Researcher: The binder covers a patch of helices and loops on the CSON014967 protein of Culicoides sonorensis.

The target sequence is: MNFLAKILFVALMIFGTEAAPSETKDVNCHHIPKTALNTTCCMAPEVISKSVIKQCEEDAEGQNYNEVMKECVTTACVIEKSDFMKDKEFSQELLLSHIATSLGDQPKWNDLIGSAVKICIKKGMEQHEKIIKMFAKSPFGINADECNPVPMYVANCVDAEILVNCPEKSWNDEKSCKSWRRYLSKCDIFENIPTIDLKVEEANLE

The starting nanobody, numbered sequentially along its chain, is: QVQLVESGGGLVQVGGSLRLSCVVSGSVFDGSSMGWYRQAPGKRREMVADITSDGSTNYAGSVKGRFTISRDNAKKTSYLQMNNVKPEDTGVYYCRLLDFVDYWGQGTQVTVSS

Folding the sequences together gives this model.
């Protein structure tokens, strides 16, 4: 499942700009490239069950959620239904073992995805309070009482790591993909999306 | 195995005080937030208070000024001090640990009697 595309859709609908002329080699993290939405840039193997993802997406569609909230509850559902849990406790070791089993004899992909998972879980947990507060604000609008956004952040972090480090054989060398890789290699997309605290905005409108 | 055990619930008179505790056992990440939620019969579970690892707090409007959340990181424990309780505070109180995934306690009953 490509989690990054769904969160990117929300970011680009509100704050997207035409891909700036990147010929200067400098990356402006406030200018999120628009042209990545419909292009598969890295042909990575799928390591999460498509049927579990589909079931979780259908469950989320039964609710009146915005798109980011749908991704949040879908990600949480996938983790709960997958074999990464032992006695209701999340296990990074079970997740890494699941990935290795799904990949079989693909040591380069196992190293890439395994490393991305380790990096992203560490990053997400070091910043989890910041992530929870950020996703509760406009335009994301996550109800943190219903959904913990940290797994969704981590899933998107893993997708970005895979894209940035995509093996040459699996890489789609289109201009939009080059721009996207260059952006993600230097920028955290979520830190560069402007947010507004809805509770403060509601008080000001009175 | 991560377990959250609430204690300190029971009967309390209107205007009285009660202190809830939530002890976390098992492997948890340092810096996880903790929270308290409650559910009255026939109602949705609602947020009461939460506290970040560095001590920043947030309260539901209905309890602000009456309830205080605190934590002891060395004991992996969250506390909810409930003062000046009202009948609408009756319900099952759940502790929440906001880690990579959410962990919830079994709940403890608080009943406010007149």
């Amino acid at each position: 499942m490509n989690f990054l595309a769904k969160i990117l859709f929300v970011a680009l609908m509100i704050f997207g700009t035409e891909a700036a002329p990147s010929e200067t080699k400098d990356v402006n993290c406030h200018h999120i490239p628009k042209t990545a939405l419909n292009t598969t840039c890295c042909m990575a193997p799928e390591v999460i069950s498509k049927s579990v993802i589909k079931q979780c997406e259908e469950d989320a569609e039964g609710q009146n959620y915005n798109e980011v909230m749908k991704e949040c509850v879908t990600t949480a559902c996938v983790i709960e239904k997958s074999d990464f849990m032992k006695d209701k406790e999340f296990s990074q070791e079970l997740l890494l073992s699941h990935i290795a089993t799904s990949l079989g004899d693909q040591p380069k992909w196992n190293d890439l995805i395994g490393s991305a998972v380790k990096i992203c879980i560490k990053k997400g947990m070091e910043q989890h309070e910041k992530i929870i507060k950020m996703f509760a604000k406009s335009p994301f609008g996550i109800n943190a009482d219903e959904c913990n956004p940290v797994p969704m952040y981590v899933a998107n972090c893993v997708d970005a790591e895979i894209l940035v480090n995509c093996p040459e054989k699996s890489w789609n060398d289109e201009k939009s993909c080059k721009s996207w890789r260059r952006y993600l290699s230097k920028c955290d997309i979520f830190e560069n999306i402007p947010t507004i605290d809805l509770k403060v905005e509601e008080a000001n409108l009175e | 195995q991560v377990q959250l055990v609430e204690s300190g619930g029971g009967l309390v008179q209107v205007g009285g005080s009660l202190r809830l505790s939530c002890v976390v056992s098992g492997s948890v990440f340092d810096g996880s937030s903790m929270g308290w939620y409650r559910q009255a019969p026939g109602k949705r579970r609602e947020m009461v208070a939460d506290i970040t690892s560095d001590g920043s707090t947030n309260y539901a409007g209905s309890v602000k000024g009456r309830f205080t959340i605190s934590r002891d990181n060395a004991k992996k424990t969250s506390y909810l001090q409930m003062n000046n309780v009202k009948p609408e505070d009756t319900g099952v109180y759940y502790c929440r640990l906001l880690d990579f995934v959410d962990y919830w306690g079994q709940g403890t009953q608080v009943t406010v009697s007149s």

Modeller: The structures and binding effects discussed here are all computed, not measured.

Researcher: In CDR1, the backbone of Gly31 hydrogen-bonds to target His128. Does G31W strengthen or weaken the complex?

Modeller: It weakens the predicted complex greatly, leaving no reliable binding position. The bulky, rigid indole may not fit here.

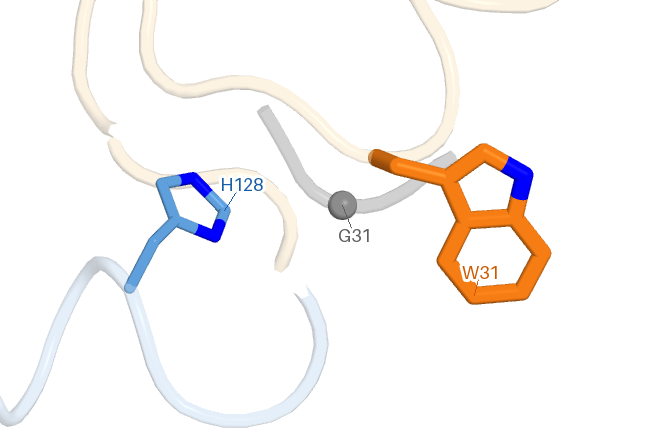
G31W is overlaid on the earlier pose near His128, with the old residue gray, the new one orange and the target blue. In every panel, a dashed line is a polar contact in that particular model; the text counts only contacts that most of the models share.

Researcher: Take G31R with R96K and L98A. In CDR3, Arg96 hydrogen-bonds to the target's Ala144 backbone, and Leu98 rests against its Ile132. Tighter, looser or the same?

Modeller: Tighter, by prediction, so this becomes the current lead. Arg31 keeps the backbone bond and lies against target His128, perhaps helped by its flexibility. Lys96 and Ala98 only graze the target. Framework Arg44 gains a salt bridge to target Glu146, while backbone bonds to target Glu89 and Phe90 go. This mutant alone cannot show which mutation helps.

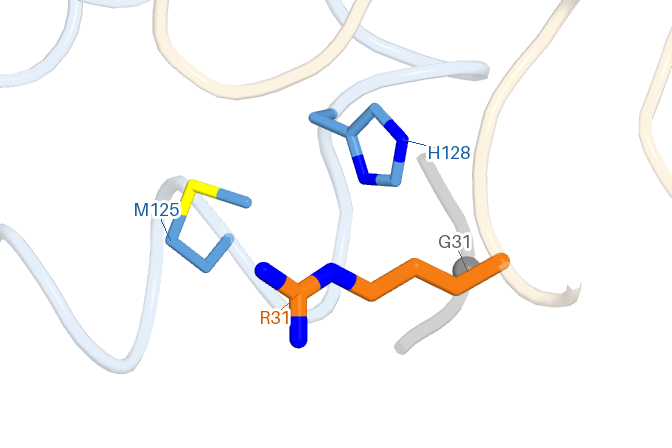
G31R is shown with target Met125 and His128.

Researcher: Now R31I, A98T and D99L. Arg31 lies on target His128, Ala98 brushes it and Ile132, and the backbone of CDR3's Asp99 bonds to target Asn148. Keep or drop?

Modeller: Drop it; predicted binding suffers. Leu99 gains contact with target Met125 and His128, but Ile31 retains only its backbone bond, and Thr98 makes just light contact. Losing the arginine's packing may contribute, though the effects cannot be separated.

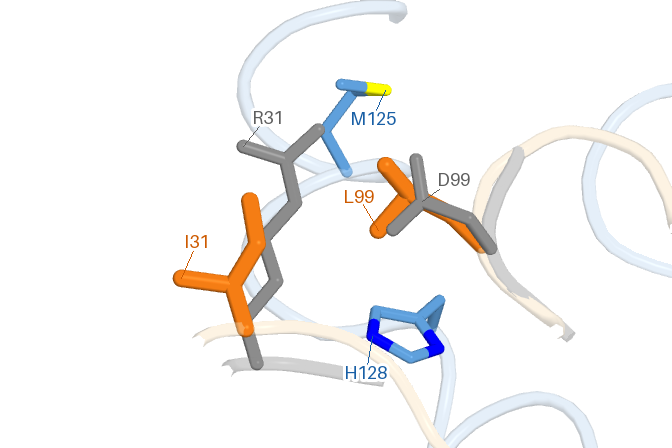
D99L and R31I are shown with target Met125 and His128.

Researcher: CDR3's Phe100 sits among target Phe90, Met125, Val150, Pro151 and Val154. Is F100A a better binder than the current lead?

Modeller: No, it is predicted to be far poorer, with no dependable pose. A methyl group probably leaves this hydrophobic pocket largely empty.

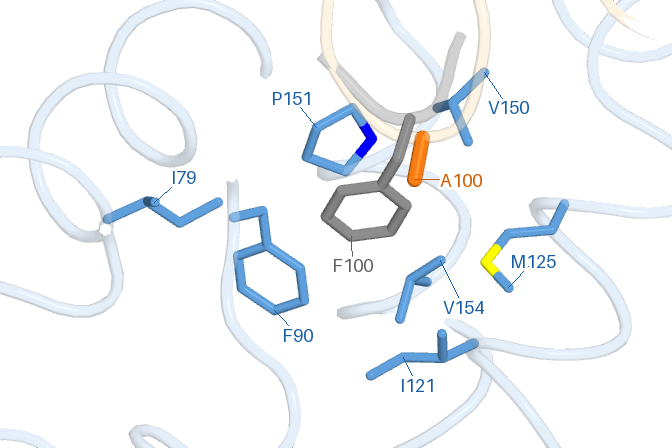
F100A is shown with target residues including Phe90, Met125 and Val150.

Researcher: Asp99 holds target Asn148 through its backbone. Is D99V enhancing, neutral or detrimental?

Modeller: Enhancing for predicted affinity, and it joins the current lead. Val99 keeps that bond and nestles against target Met125 and His128, where a nonpolar group plausibly suits better than a carboxylate. Binder Ser32 also gains a hydrogen bond to His128, and Val2 regains its bond to target Glu89, although the Arg44 salt bridge goes.

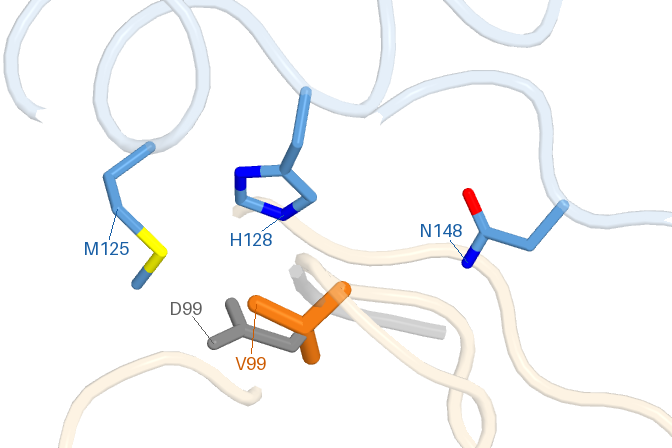
D99V is shown with target Met125, His128 and Asn148.

Researcher: Asp30 in CDR1 has no lasting target contact. Does D30S strengthen or weaken the complex?

Modeller: Neither, in the prediction, so Asp30 stays. Serine also stays clear of the target, which probably explains the indifference.

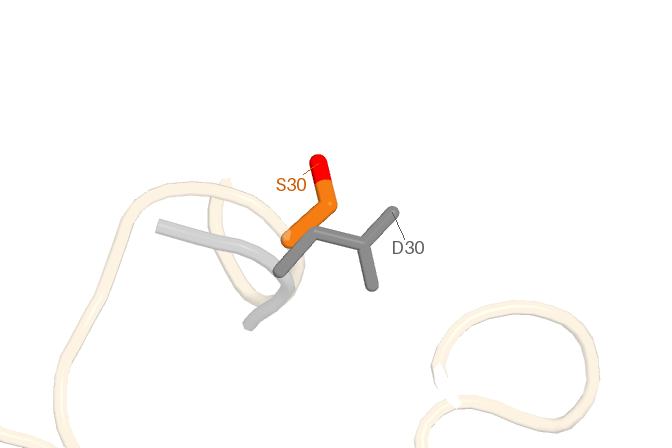
D30S is shown with no target residue close enough to draw.

Researcher: CDR3's Asp102 hydrogen-bonds to target Asn148. What is the verdict on D102E?

Modeller: Much looser, as modelled, with no trustworthy pose. The charge is unchanged, so the extra methylene may push the carboxylate out of position.

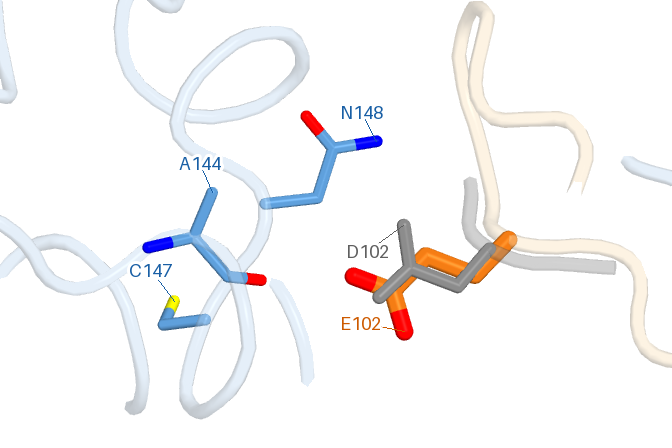
D102E is shown with target Ala144, Cys147 and Asn148.

Researcher: Combine F100L, D102G and Y103F. Phe100 fills the pocket, Asp102 bonds to target Asn148, and CDR3's Tyr103 leans on target Glu89. Keep or drop?

Modeller: Drop it; predicted binding suffers badly and no convincing complex emerges. Losing the pocket's ring or the carboxylate could each be responsible, so this says little about Y103F.

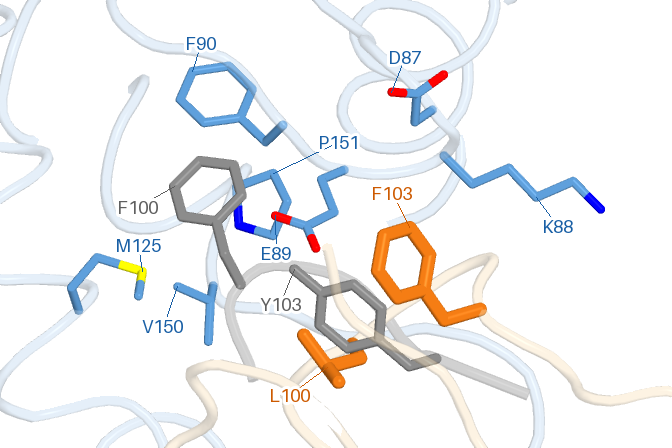
F100L and Y103F are overlaid on the earlier pose near target Glu89, Phe90 and Met125.

Researcher: Gly26 in CDR1 makes no regular contact with the target. Does G26A beat the current lead?

Modeller: Yes, it is the better predicted binder and takes over. Ala26 makes no steady contact either, though binder Arg31 renews its packing on target His128. Alanine might restrain the loop, but direct contacts don't explain the gain.

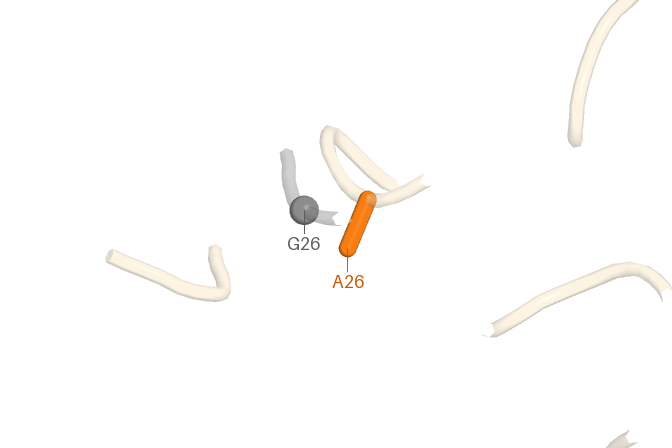
G26A is shown with no target residue within drawing range.

Researcher: Phe100 now touches target Ile121 as well as the rest of its pocket. How would you classify F100A in this background?

Modeller: Strongly detrimental to computed affinity. Ala100 reaches only target Val150, again suggesting that the pocket needs filling.

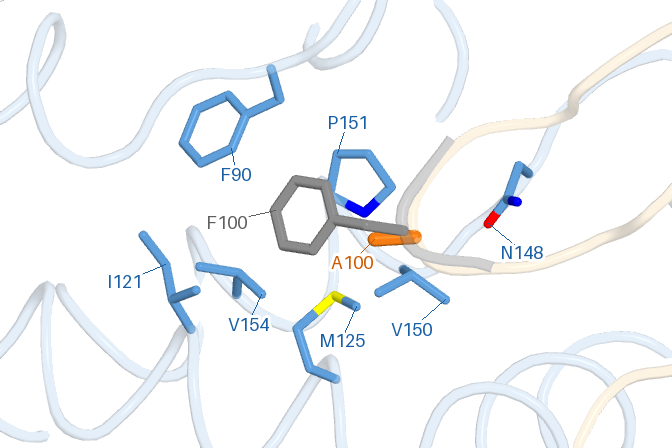
F100A is shown with target residues including Ile121, Met125 and Val150.

Researcher: Next in CDR3, Val101 rests on target Met85. Does V101A strengthen or weaken the complex?

Modeller: It weakens it, the prediction says. Ala101 leaves Met85 and merely skims target Asn148, while Phe100 loses target Ile121. Valine probably supplies hydrophobic contact and helps seat its neighbour.

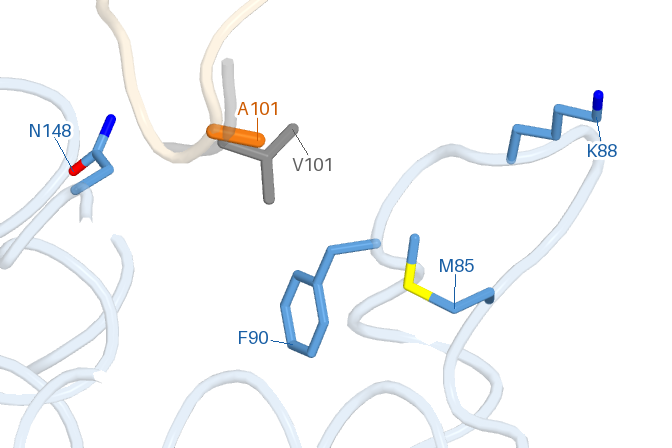
V101A is shown with target Met85, Lys88, Phe90 and Asn148.

Researcher: Thr52 in CDR2 lightly touches target Glu129 and Lys133. Is T52S tighter, looser or the same?

Modeller: About the same in predicted binding, so Thr52 stays. Ser52 hydrogen-bonds to Lys133, but such a bond may gain little over bonding to water.

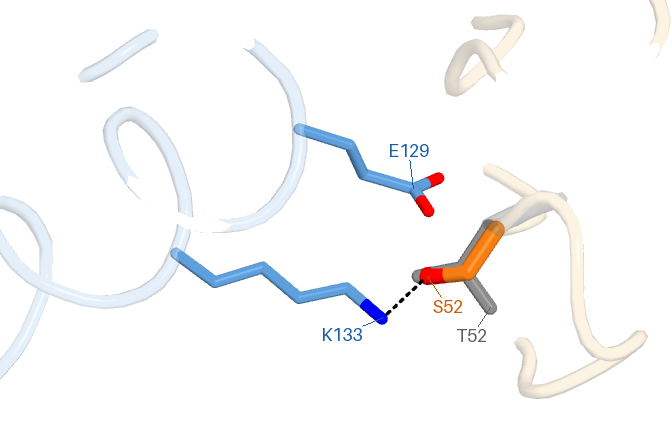
T52S is shown with target Glu129 and Lys133.

Researcher: Consider S32I, F100I and Y103Q. CDR1's Ser32 bonds to target His128, Phe100 occupies the pocket, and Tyr103 meets target Glu89. Keep or drop?

Modeller: Drop it; predicted binding falls sharply, without a credible pose. A bonding hydroxyl and both aromatic rings go together, so no single loss can be blamed.

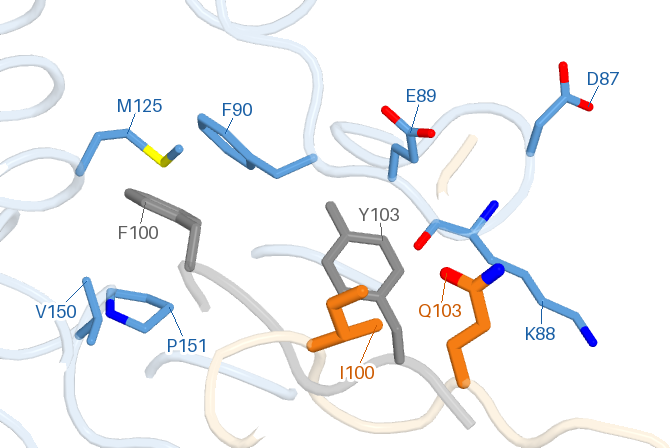
F100I and Y103Q are overlaid on the earlier pose near target Glu89, Phe90 and Met125.

Researcher: CDR2's Asn58 just reaches target Lys199. Is N58I a better binder than the current lead?

Modeller: No, they are predicted to be on par, and Asn58 remains. Ile58 has no persistent contact, suggesting that the original one matters little.

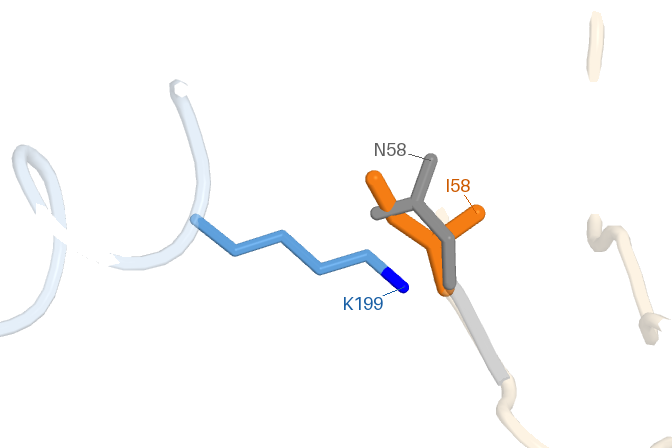
N58I is shown with target Lys199.

Researcher: Val99 lies against target Met125 and His128, with its backbone bonded to Asn148. Is V99S enhancing, neutral or detrimental?

Modeller: Detrimental to modelled affinity. Ser99 keeps the backbone bond but loses the packing. Arg31 also slips off target His128, and Phe100 trades target Pro151 for Gly124. Like aspartate, serine seems too polar for this spot.

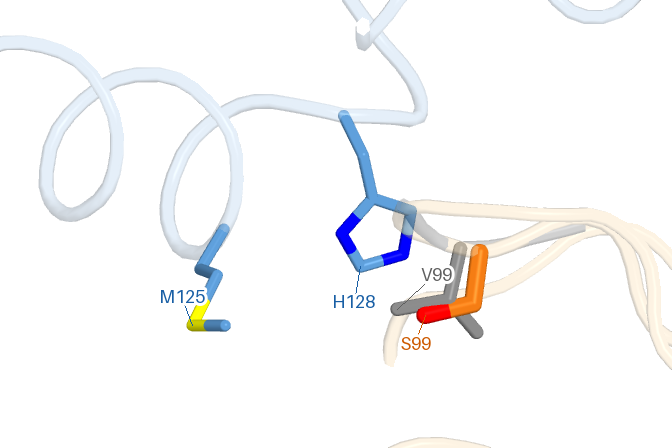
V99S is shown with target Met125 and His128.

Researcher: Ala98 grazes target His128, Ile132 and Asn148. Does A98L, restoring the starting residue, strengthen or weaken the complex?

Modeller: It is predicted to weaken it greatly. Leu98 presses on Ile132, but Arg31 loses its packing on His128, Lys96 loses a bond to the target's Ala144 backbone, and Phe100 exchanges target Ile121 for Ile79. The extra bulk probably displaces its neighbours, which suggests that L98A contributes to the earlier gain.

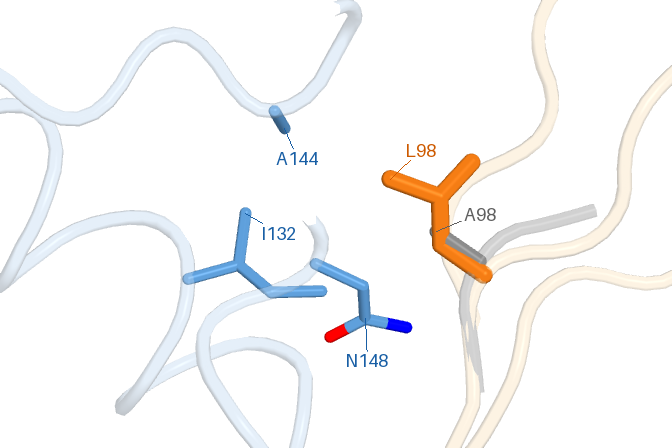
A98L is shown with target Ile132, Ala144 and Asn148.

Researcher: Take V28P, S53G and F100L. CDR1's Val28 brushes target His128, CDR2's Ser53 bonds to target Glu129 through backbone and side chain, and Phe100 fills the pocket. What is the verdict?

Modeller: Far looser in the prediction, with no well-defined pose. Proline could distort CDR1, glycine removes a hydroxyl, and leucine may underfill the pocket. Their shares are unresolved.

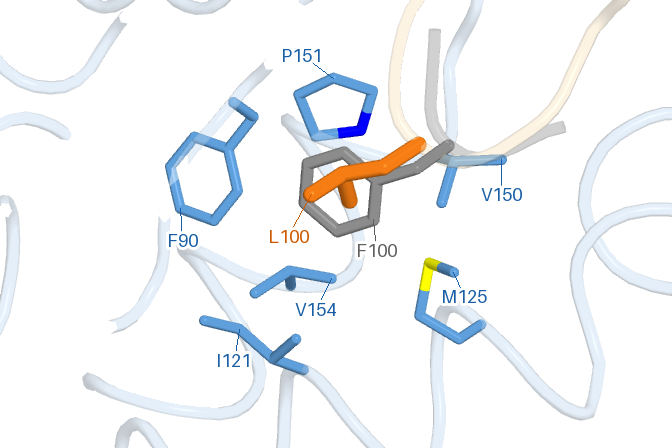
F100L is shown with target residues including Phe90, Ile121 and Met125.

Researcher: Which design comes out best overall?

Modeller: The one carrying G26A, G31R, R96K, L98A and D99V. It is predicted to bind far better than the start, with a confidently modelled interface.

Its sequence is: QVQLVESGGGLVQVGGSLRLSCVVSASVFDRSSMGWYRQAPGKRREMVADITSDGSTNYAGSVKGRFTISRDNAKKTSYLQMNNVKPEDTGVYYCKLAVFVDYWGQGTQVTVSS

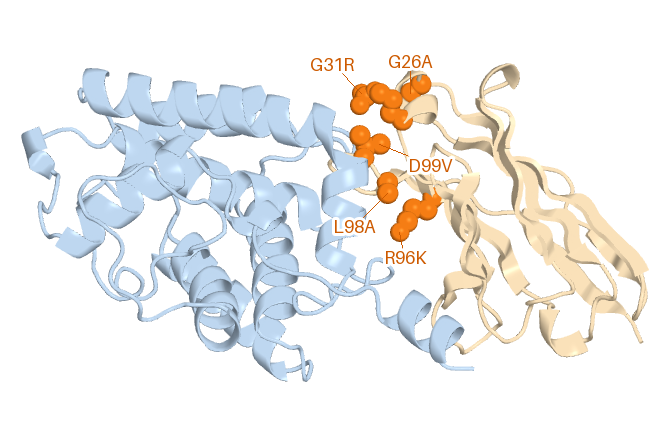
The final complex has the target in pale blue, the binder in pale orange and the changed side chains as orange spheres.

Researcher: What does this target want from a binder?

Modeller: The predictions favor Phe100 in the pocket of target Phe90, Ile121, Met125, Val150, Pro151 and Val154. Every mutant replacing it fares far worse, although only alanine is tried alone. Around it, they favor a small residue at binder position 98, valine at 99 against target Met125 and His128, valine at 101 against target Met85, and the short Asp102 bonded to target Asn148. Ala26 helps, apparently indirectly.

The best design also places Arg31 and Ser32 at target His128, Ser33 and Ser53 at Glu129, Tyr37 at Asp145, Lys96 at Ala144 and Tyr103 at Glu89, though their individual worth is not isolated. Binder positions 30, 52 and 58 tolerate the mutations tried. For predicted binding, avoid tryptophan at 31, leucine at 98, aspartate or serine at 99, alanine at 100 or 101, and glutamate at 102.